Q: A tryptophan sits on a helix of the target, Drosophila guanine nucleotide-releasing factor 2 (C3G), among arginine, phenylalanine and tyrosine side chains. The target sequence is: KSLEIAEQMTLLDAELFTKIEIPEVLLFAKDQCEEKSPNLNKFTEHFNKMSYWARSKILRLQDAKEREKHVNKFIKIMKHLRKMNNYNSYLALLSALDSGPIRRLEWQKGITEEVRSFCALIDSSSSFRAYRQALAETNPPCIPYIGLILQDLTFVHVGNQDYLSKGVINFSKRWQQYNIIDNMKRFKKCAYPFRRNERIIRFFDNFKDFMGEEEMWQISEKIKPR

The starting minibinder, 102 residues long, is: SPEIQDALERLRQAIDKLEEALRELSKDPNDEAIEMLKWAIEMLDQAIQRLQNGDPEAIRLLKLALEWIEIALEFDPNDERIKKLADELERIADELSRILKQ

The predicted pose of the binder on its target:
């Protein structure tokens, strides 16, 4: 059931997100060294696995009507994820539906319009303005898009000198870093009130056997030739 | 103001204790934690200067210093001296917020 699936995805995401320590995020933003950010790595790997699992599940179906049914199920799940402020899984599934191999297939106009509507939230053309506005209005519990947090911290690190002059610390840089970190910490503190279903959690924790990018394109081109 | 003078003295004592803790940490260094504590000491020095002049920026600097001390404790979580200092700084920040409320 779509609501229960969304709730369990969110519980798993929240567990992985809560384990991310602030030092991991700061060190990653500074030097992109994955060896010093193991919990962050697990969180981002889960994002990618979920996206590739969704793509594979759609593309493996031979029948166009069955593919359409599964896409509609993903759309229902995404609507629930959005309502519970799980932006992470929402974006993972959106990246799957908006991926080249999937997007190019012929979908009902209603599906195409819904996906386009969802993409408006993550439009990067104005520095993710729509997403930042949505997040600013969001009360915990929430799982934010970690990619933007990392991008913001990286930009602050690279775009600001450590000292304004000899011996004068650039407090604006440290203030900017603090604001990003503080916002992340606010969302780490609040738990979701959902009851755990171990069978569903175990399924999402154990994704296996995804198609590679090449295979996905080959199948997509077989379904709809150029 | 006697409340502000009390806060100033407590901030100066916190800096002295942080510098002592930093000397001890330098014997078995965690480079990130040490650097963050050095930042915090500078922020506290600036907070003192602003508070002496009645500048409300002092509270923002104190909050910033406290945050970086808390992050430093995540790199090196077992230093009880620094935990106690963070607790005292939080109390000072709360008191100053009430006194300078706007």
């Amino acid at each position: 059931k779509s609501l229960e699936i969304a709730e369990q995805m969110t519980l798993l995401d929240a567990e992985l997100f809560t384990k991310i320590e602030i030092p991991e995020v700061l060190l990653f933003a500074k030097d992109q060294c994955e060896e010093k950010s193991p919990n962050l790595n697990k969180f981002t790997e889960h994002f990618n696995k979920m996206s590739y699992w969704a793509r594979s599940k759609i593309l493996r179906l031979q029948d166009a009507k069955e593919r359409e049914k599964h896409v509609n199920k993903f759309i229902k799940i995404m609507k629930h994820l959005r309502k519970m402020n799980n932006y992470n899984s929402y974006l993972a599934l959106l990246s799957a539906l908006d991926s080249g191999p999937i997007r190019r297939l012929e979908w009902q106009k209603g599906i195409t319009e819904e996906v386009r509507s969802f993409c408006a939230l993550i439009d990067s053309s104005s520095s993710f303005r729509a997403y930042r506005q949505a997040l600013a209005e969001t009360n915990p519990p929430c799982i934010p898009y970690i990619g933007l947090i990392l991008q913001d911290l990286t930009f602050v690190h690279v775009g600001n000198q450590d000292y304004l002059s000899k011996g004068v610390i650039n407090f604006s840089k440290r203030w900017q870093q603090y604001n990003i970190i503080d916002n992340m910490k606010r969302f780490k503190k609040c738990a979701y009130p959902f009851r755990r279903n171990e069978r569903i959690i175990r399924f999402f924790d154990n994704f296996k056997d995804f198609m590679g990018e090449e295979e996905m394109w080959q199948i997509s081109e077989k379904i709809k030739p150029r | 103001s006697p409340e502000i003078q009390d806060a100033l003295e407590r901030l100066r004592q916190a800096i002295d204790k942080l510098e002592e803790a930093l000397r001890e940490l330098s014997k078995d260094p965690n480079d990130e934690a040490i650097e963050m504590l050095k930042w915090a000491i500078e922020m506290l020095d600036q907070a003192i200067q602003r508070l002496q002049n009645g500048d409300p920026e002092a509270i923002r600097l104190l909050k910033l210093a406290l945050e970086w001390i808390e992050i430093a404790l995540e790199f090196d979580p077992n230093d009880e001296r620094i935990k106690k200092l963070a607790d005292e700084l939080e109390r000072i920040a709360d008191e100053l917020s009430r006194i300078l409320k706007q």

How do the two meet?

A: That tryptophan is target W175, with F171, R174 and Y178 nearby. Binder helices 2 and 3 cover this patch and a second one around target I22, P23, L26 and L27. All structures and outcomes here are computed, and none is measured. Each design is built on the best so far, the reference, and compared with it.

Q: What comes of E35→Y, M36→L and M43→I in binder helix 2?

A: Together they are strongly disfavored by the calculation, and are dropped. In the reference, M43 rests on target F171 and R174, M36 grazes target L26, and E35 has no lasting partner. The mutant cannot be placed reliably on the target. A branched isoleucine may fit less well than a flexible methionine, but no single mutation can be blamed.

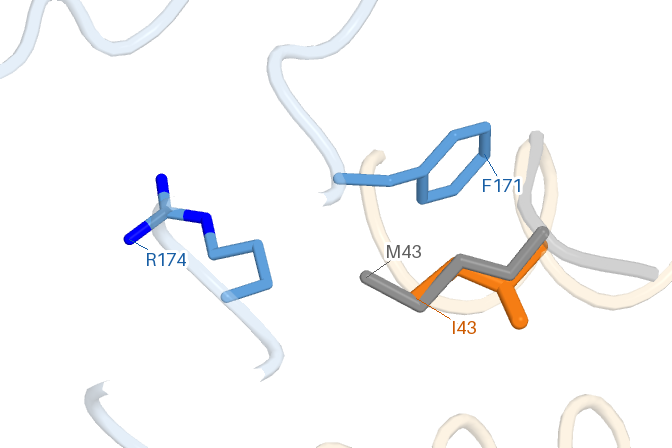
Binder M43→I beside target F171 and R174, with the old side chain gray, the new one orange and target residues blue. Throughout, dashed lines are the polar contacts of just the one model drawn; the text follows the consensus of the predictions, so the two can differ.

Q: And I15→L with K17→Q in helix 1?

A: The pair is predicted to boost binding, and this design becomes the reference. Neither position holds onto the target before or after, so contacts do not explain the gain. Leucine generally suits a helix better than isoleucine, which might help the fold.

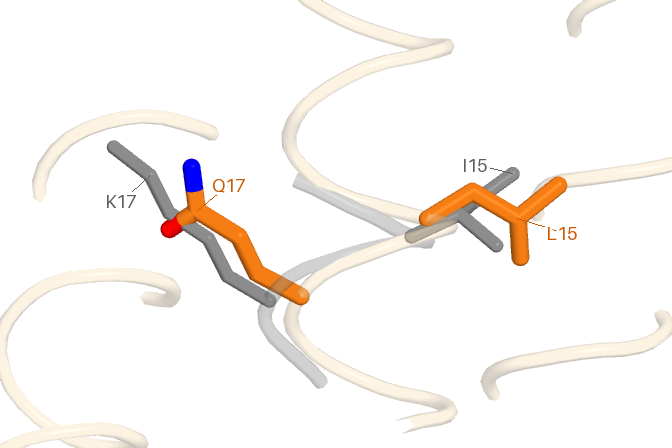
Binder I15→L and K17→Q, with no target residue near enough to draw.

Q: What about D16→E, E20→K and A21→E in the same helix?

A: They are expected to hurt, so the reference stays. None of these positions engages the target. Elsewhere, binder E35 gains a hydrogen bond to target Y163, while binder E32, L61 and E74 lose their packing against target L27, F171 and I22, respectively. Any effect appears indirect.

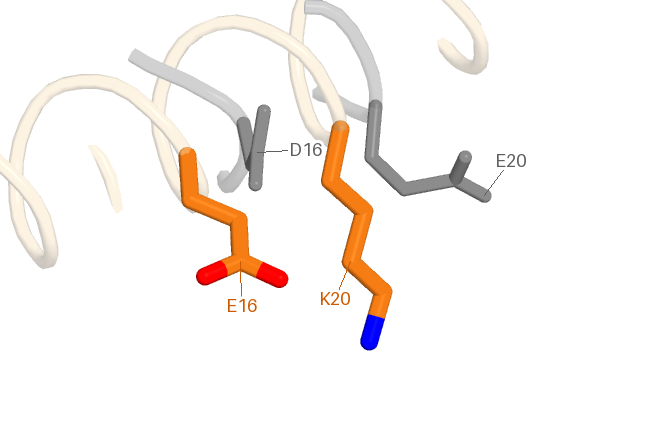
Binder D16→E and E20→K, with no target residue within drawing range.

Q: How does L64→F in helix 3 fare?

A: It is predicted to diminish binding and is not kept. Leucine lies against target W175 and Y178, and phenylalanine reaches R174 as well. However, binder M43 loses target R174, and binder L61 loses target F171. The rigid ring may crowd its neighbors, costing more than it adds.

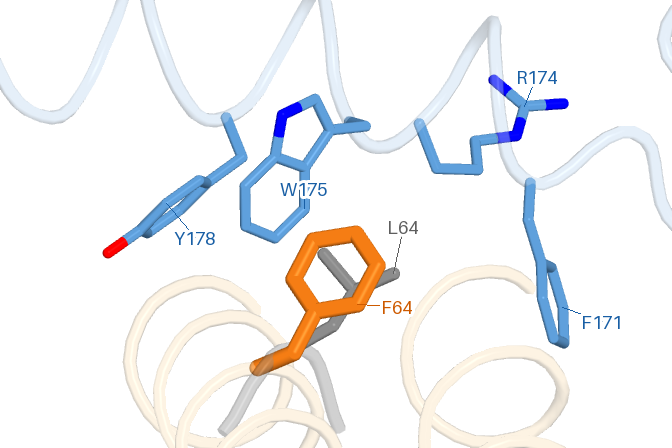
Binder L64→F among target F171, R174, W175 and Y178.

Q: What happens with E9→R, R10→E and E20→K in helix 1?

A: This design is favored by the calculation and becomes the reference. All three reverse a charge without steadily touching the target. In helix 3, binder E70 gains a salt bridge to target K185, binder K63 meets target W175, and binder L64 trades target Y178 for R174. The new charges may shift how the binder sits, though their separate roles are unknown.

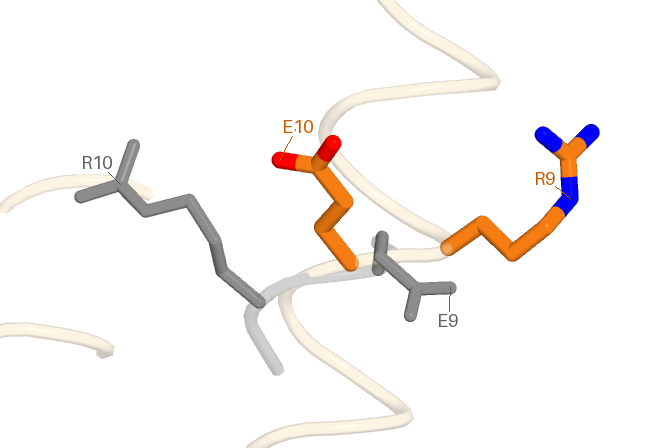
Binder E9→R and R10→E, with the old binder overlaid on the new pose and no target residue close enough to show.

Q: And A7→K, also in helix 1?

A: It is predicted to be deleterious and is set aside. Neither side chain engages the target. Binder W39 and M43 lose target I169 and F171, respectively, although binder E67 gains a salt bridge to target K185. Why this lysine would cause that is unclear.

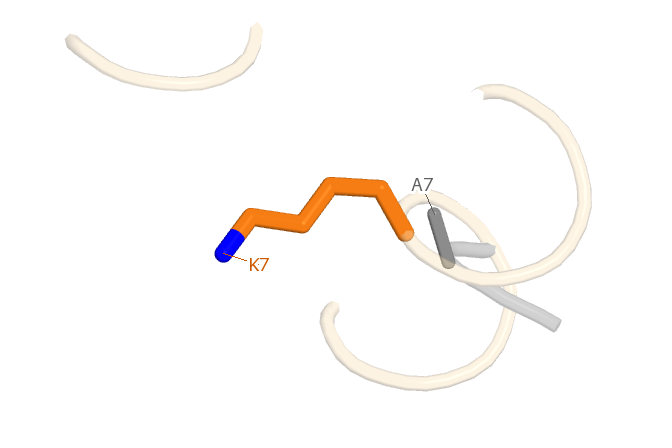
Binder A7→K, with no target residue near enough to draw.

Q: What about D16→E in helix 1 with E67→L in helix 3?

A: The combination is predicted to be neutral, so the reference stands. Position 16 stays off the target. Binder E67 lies against target Y178 and has no salt bridge in this reference. Leucine keeps that contact and adds target I181 and K185, but losses elsewhere, including binder E32 against target L27, may offset the extra nonpolar packing.

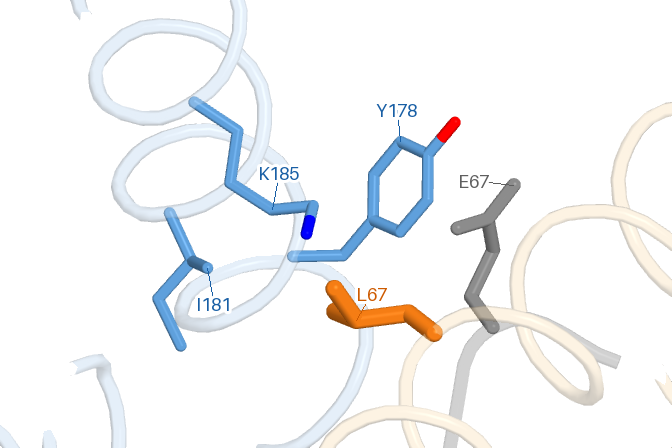
Binder E67→L beside target Y178, I181 and K185.

Q: And E67→L alone?

A: It too is predicted to be neutral and is not kept. Leucine touches target Y178 and K185, while binder W68 loses its hydrogen bond to the backbone of target R174. The matching outcomes suggest that D16→E makes little difference here.

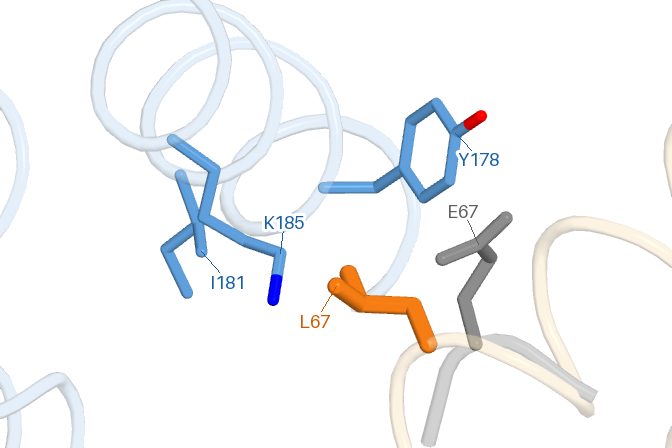
Binder E67→L with target Y178, I181 and K185 around it.

Q: What does A7→K do together with Q13→E?

A: Predicted binding is about unchanged, and the reference stays. Both helix 1 positions remain off the target, and the interface shifts little. The added negative charge may compensate for the lysine that is disfavored alone, but the contacts do not establish this.

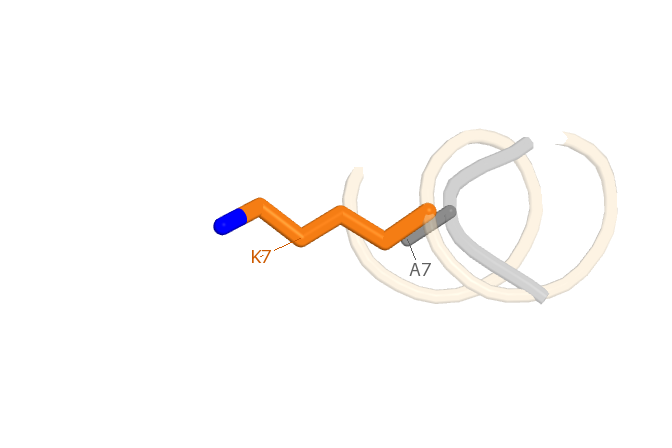
Binder A7→K, with no target residue within drawing range.

Q: How about K63→V and L64→M in helix 3?

A: They are expected to help slightly, giving a new reference. Position 63 moves from target W175 to Y178, while methionine keeps leucine's contacts with target R174 and W175. Binder E67 gains a salt bridge to target K185, and binder I71 reaches target I22. Methionine may adapt to this spot better than phenylalanine, though this design cannot separate the two mutations.

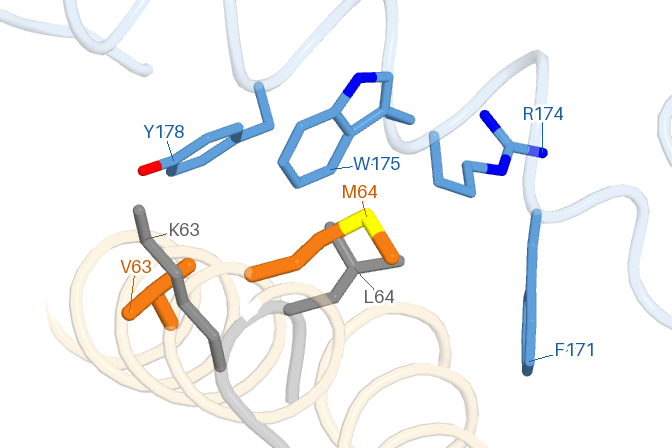
Binder L64→M and K63→V among target F171, R174, W175 and Y178.

Q: What follows from Q13→E, D16→E and E67→L?

A: They are predicted to diminish binding sharply and are dropped. The helix 1 positions still have no target partner. Leucine lies against target Y178, I181 and K185, but now replaces a glutamate that forms a salt bridge with K185, albeit near the like charge of target D182. Binder M64 and W68 also lose target R174. These losses may explain why mutations from otherwise neutral designs are costly here.

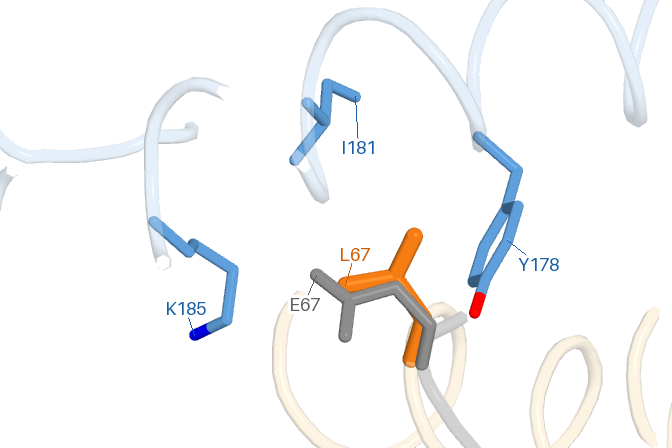
Binder E67→L facing target Y178, I181 and K185.

Q: And E32→A in helix 2?

A: It is predicted to be highly deleterious, so E32 stays. The glutamate rests on target L27 and forms a salt bridge with target K30. With alanine, no reliable bound arrangement emerges. Both reach and charge may matter, since E32 lies against L27 even in references lacking that bridge.

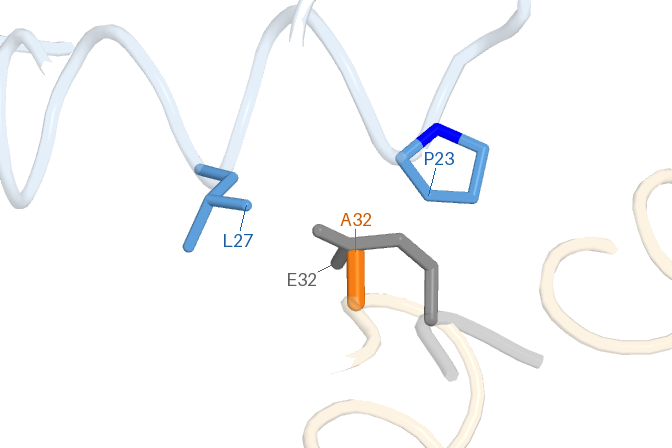
Binder E32→A near target P23 and L27, with the old binder overlaid on the new pose.

Q: What about A7→K with E67→L?

A: This design is disfavored by the calculation and is not kept. Position 7 remains off the target, and leucine again swaps the salt bridge for packing on target I181 and K185. Binder E32 loses target L27 and K30, and binder M64 loses target R174. Since A7→K is disfavored alone on an earlier reference, either mutation could contribute.

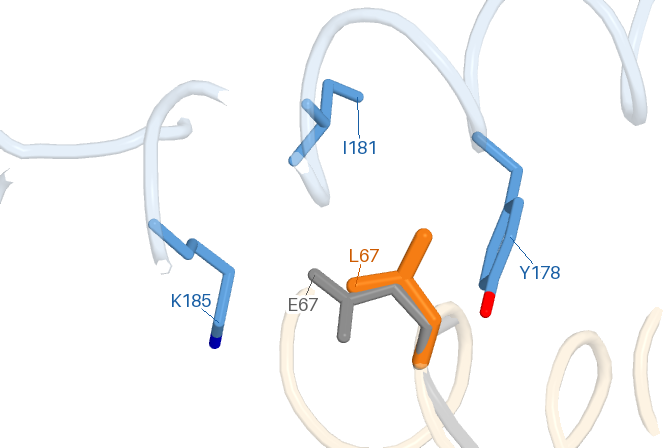
Binder E67→L alongside target Y178, I181 and K185.

Q: And V63→K, restoring the lysine in helix 3?

A: It is predicted to be neutral, so valine stays. Lysine only brushes target Y178, where valine sits against it. Binder W68 gains target I181, while binder E42 and Q46 lose target F171. This hints that L64→M supplies the earlier gain, though that gain is too slight for certainty.

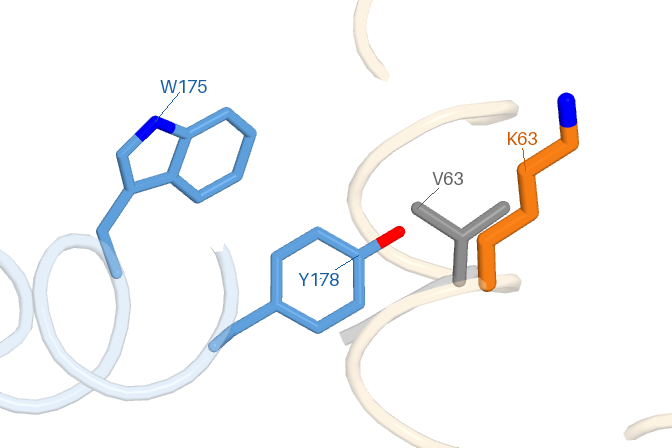
Binder V63→K beside target W175 and Y178.

Q: Which design is best overall?

A: The one carrying E9→R, R10→E, I15→L, K17→Q, E20→K, K63→V and L64→M. The calculation strongly favors it over the start, with moderate confidence in its interface. Its sequence is: SPEIQDALRELRQALDQLEKALRELSKDPNDEAIEMLKWAIEMLDQAIQRLQNGDPEAIRLLVMALEWIEIALEFDPNDERIKKLADELERIADELSRILKQ

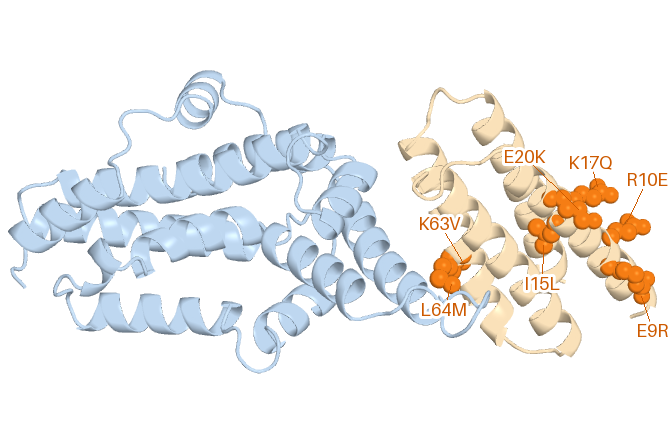
The whole final complex, with the target pale blue, the binder pale orange and side chains that differ from the start as orange spheres.

Q: What does this target want from a binder?

A: The predictions favor a nonpolar center with acidic edges. Binder W39, M43, L61, M64 and W68 cover the target patch around I169, F171, R174 and W175, while binder I71 and F75 cover the one around target I22, P23 and L27. Of these, only position 64 is varied alone, and methionine or leucine appears to suit it. Position 63 accepts valine or lysine. At the edges, binder E32 pairs with target K30, and binder E67 and E70 with target K185.

The predictions argue against alanine at 32, phenylalanine at 64 and the combined mutations at 35, 36 and 43. Designs with leucine at 67 are neutral at best despite its added contacts. Helix 1 makes no steady contact through any mutated position, yet it moves predicted binding in both directions, so its mutations cannot be assumed harmless.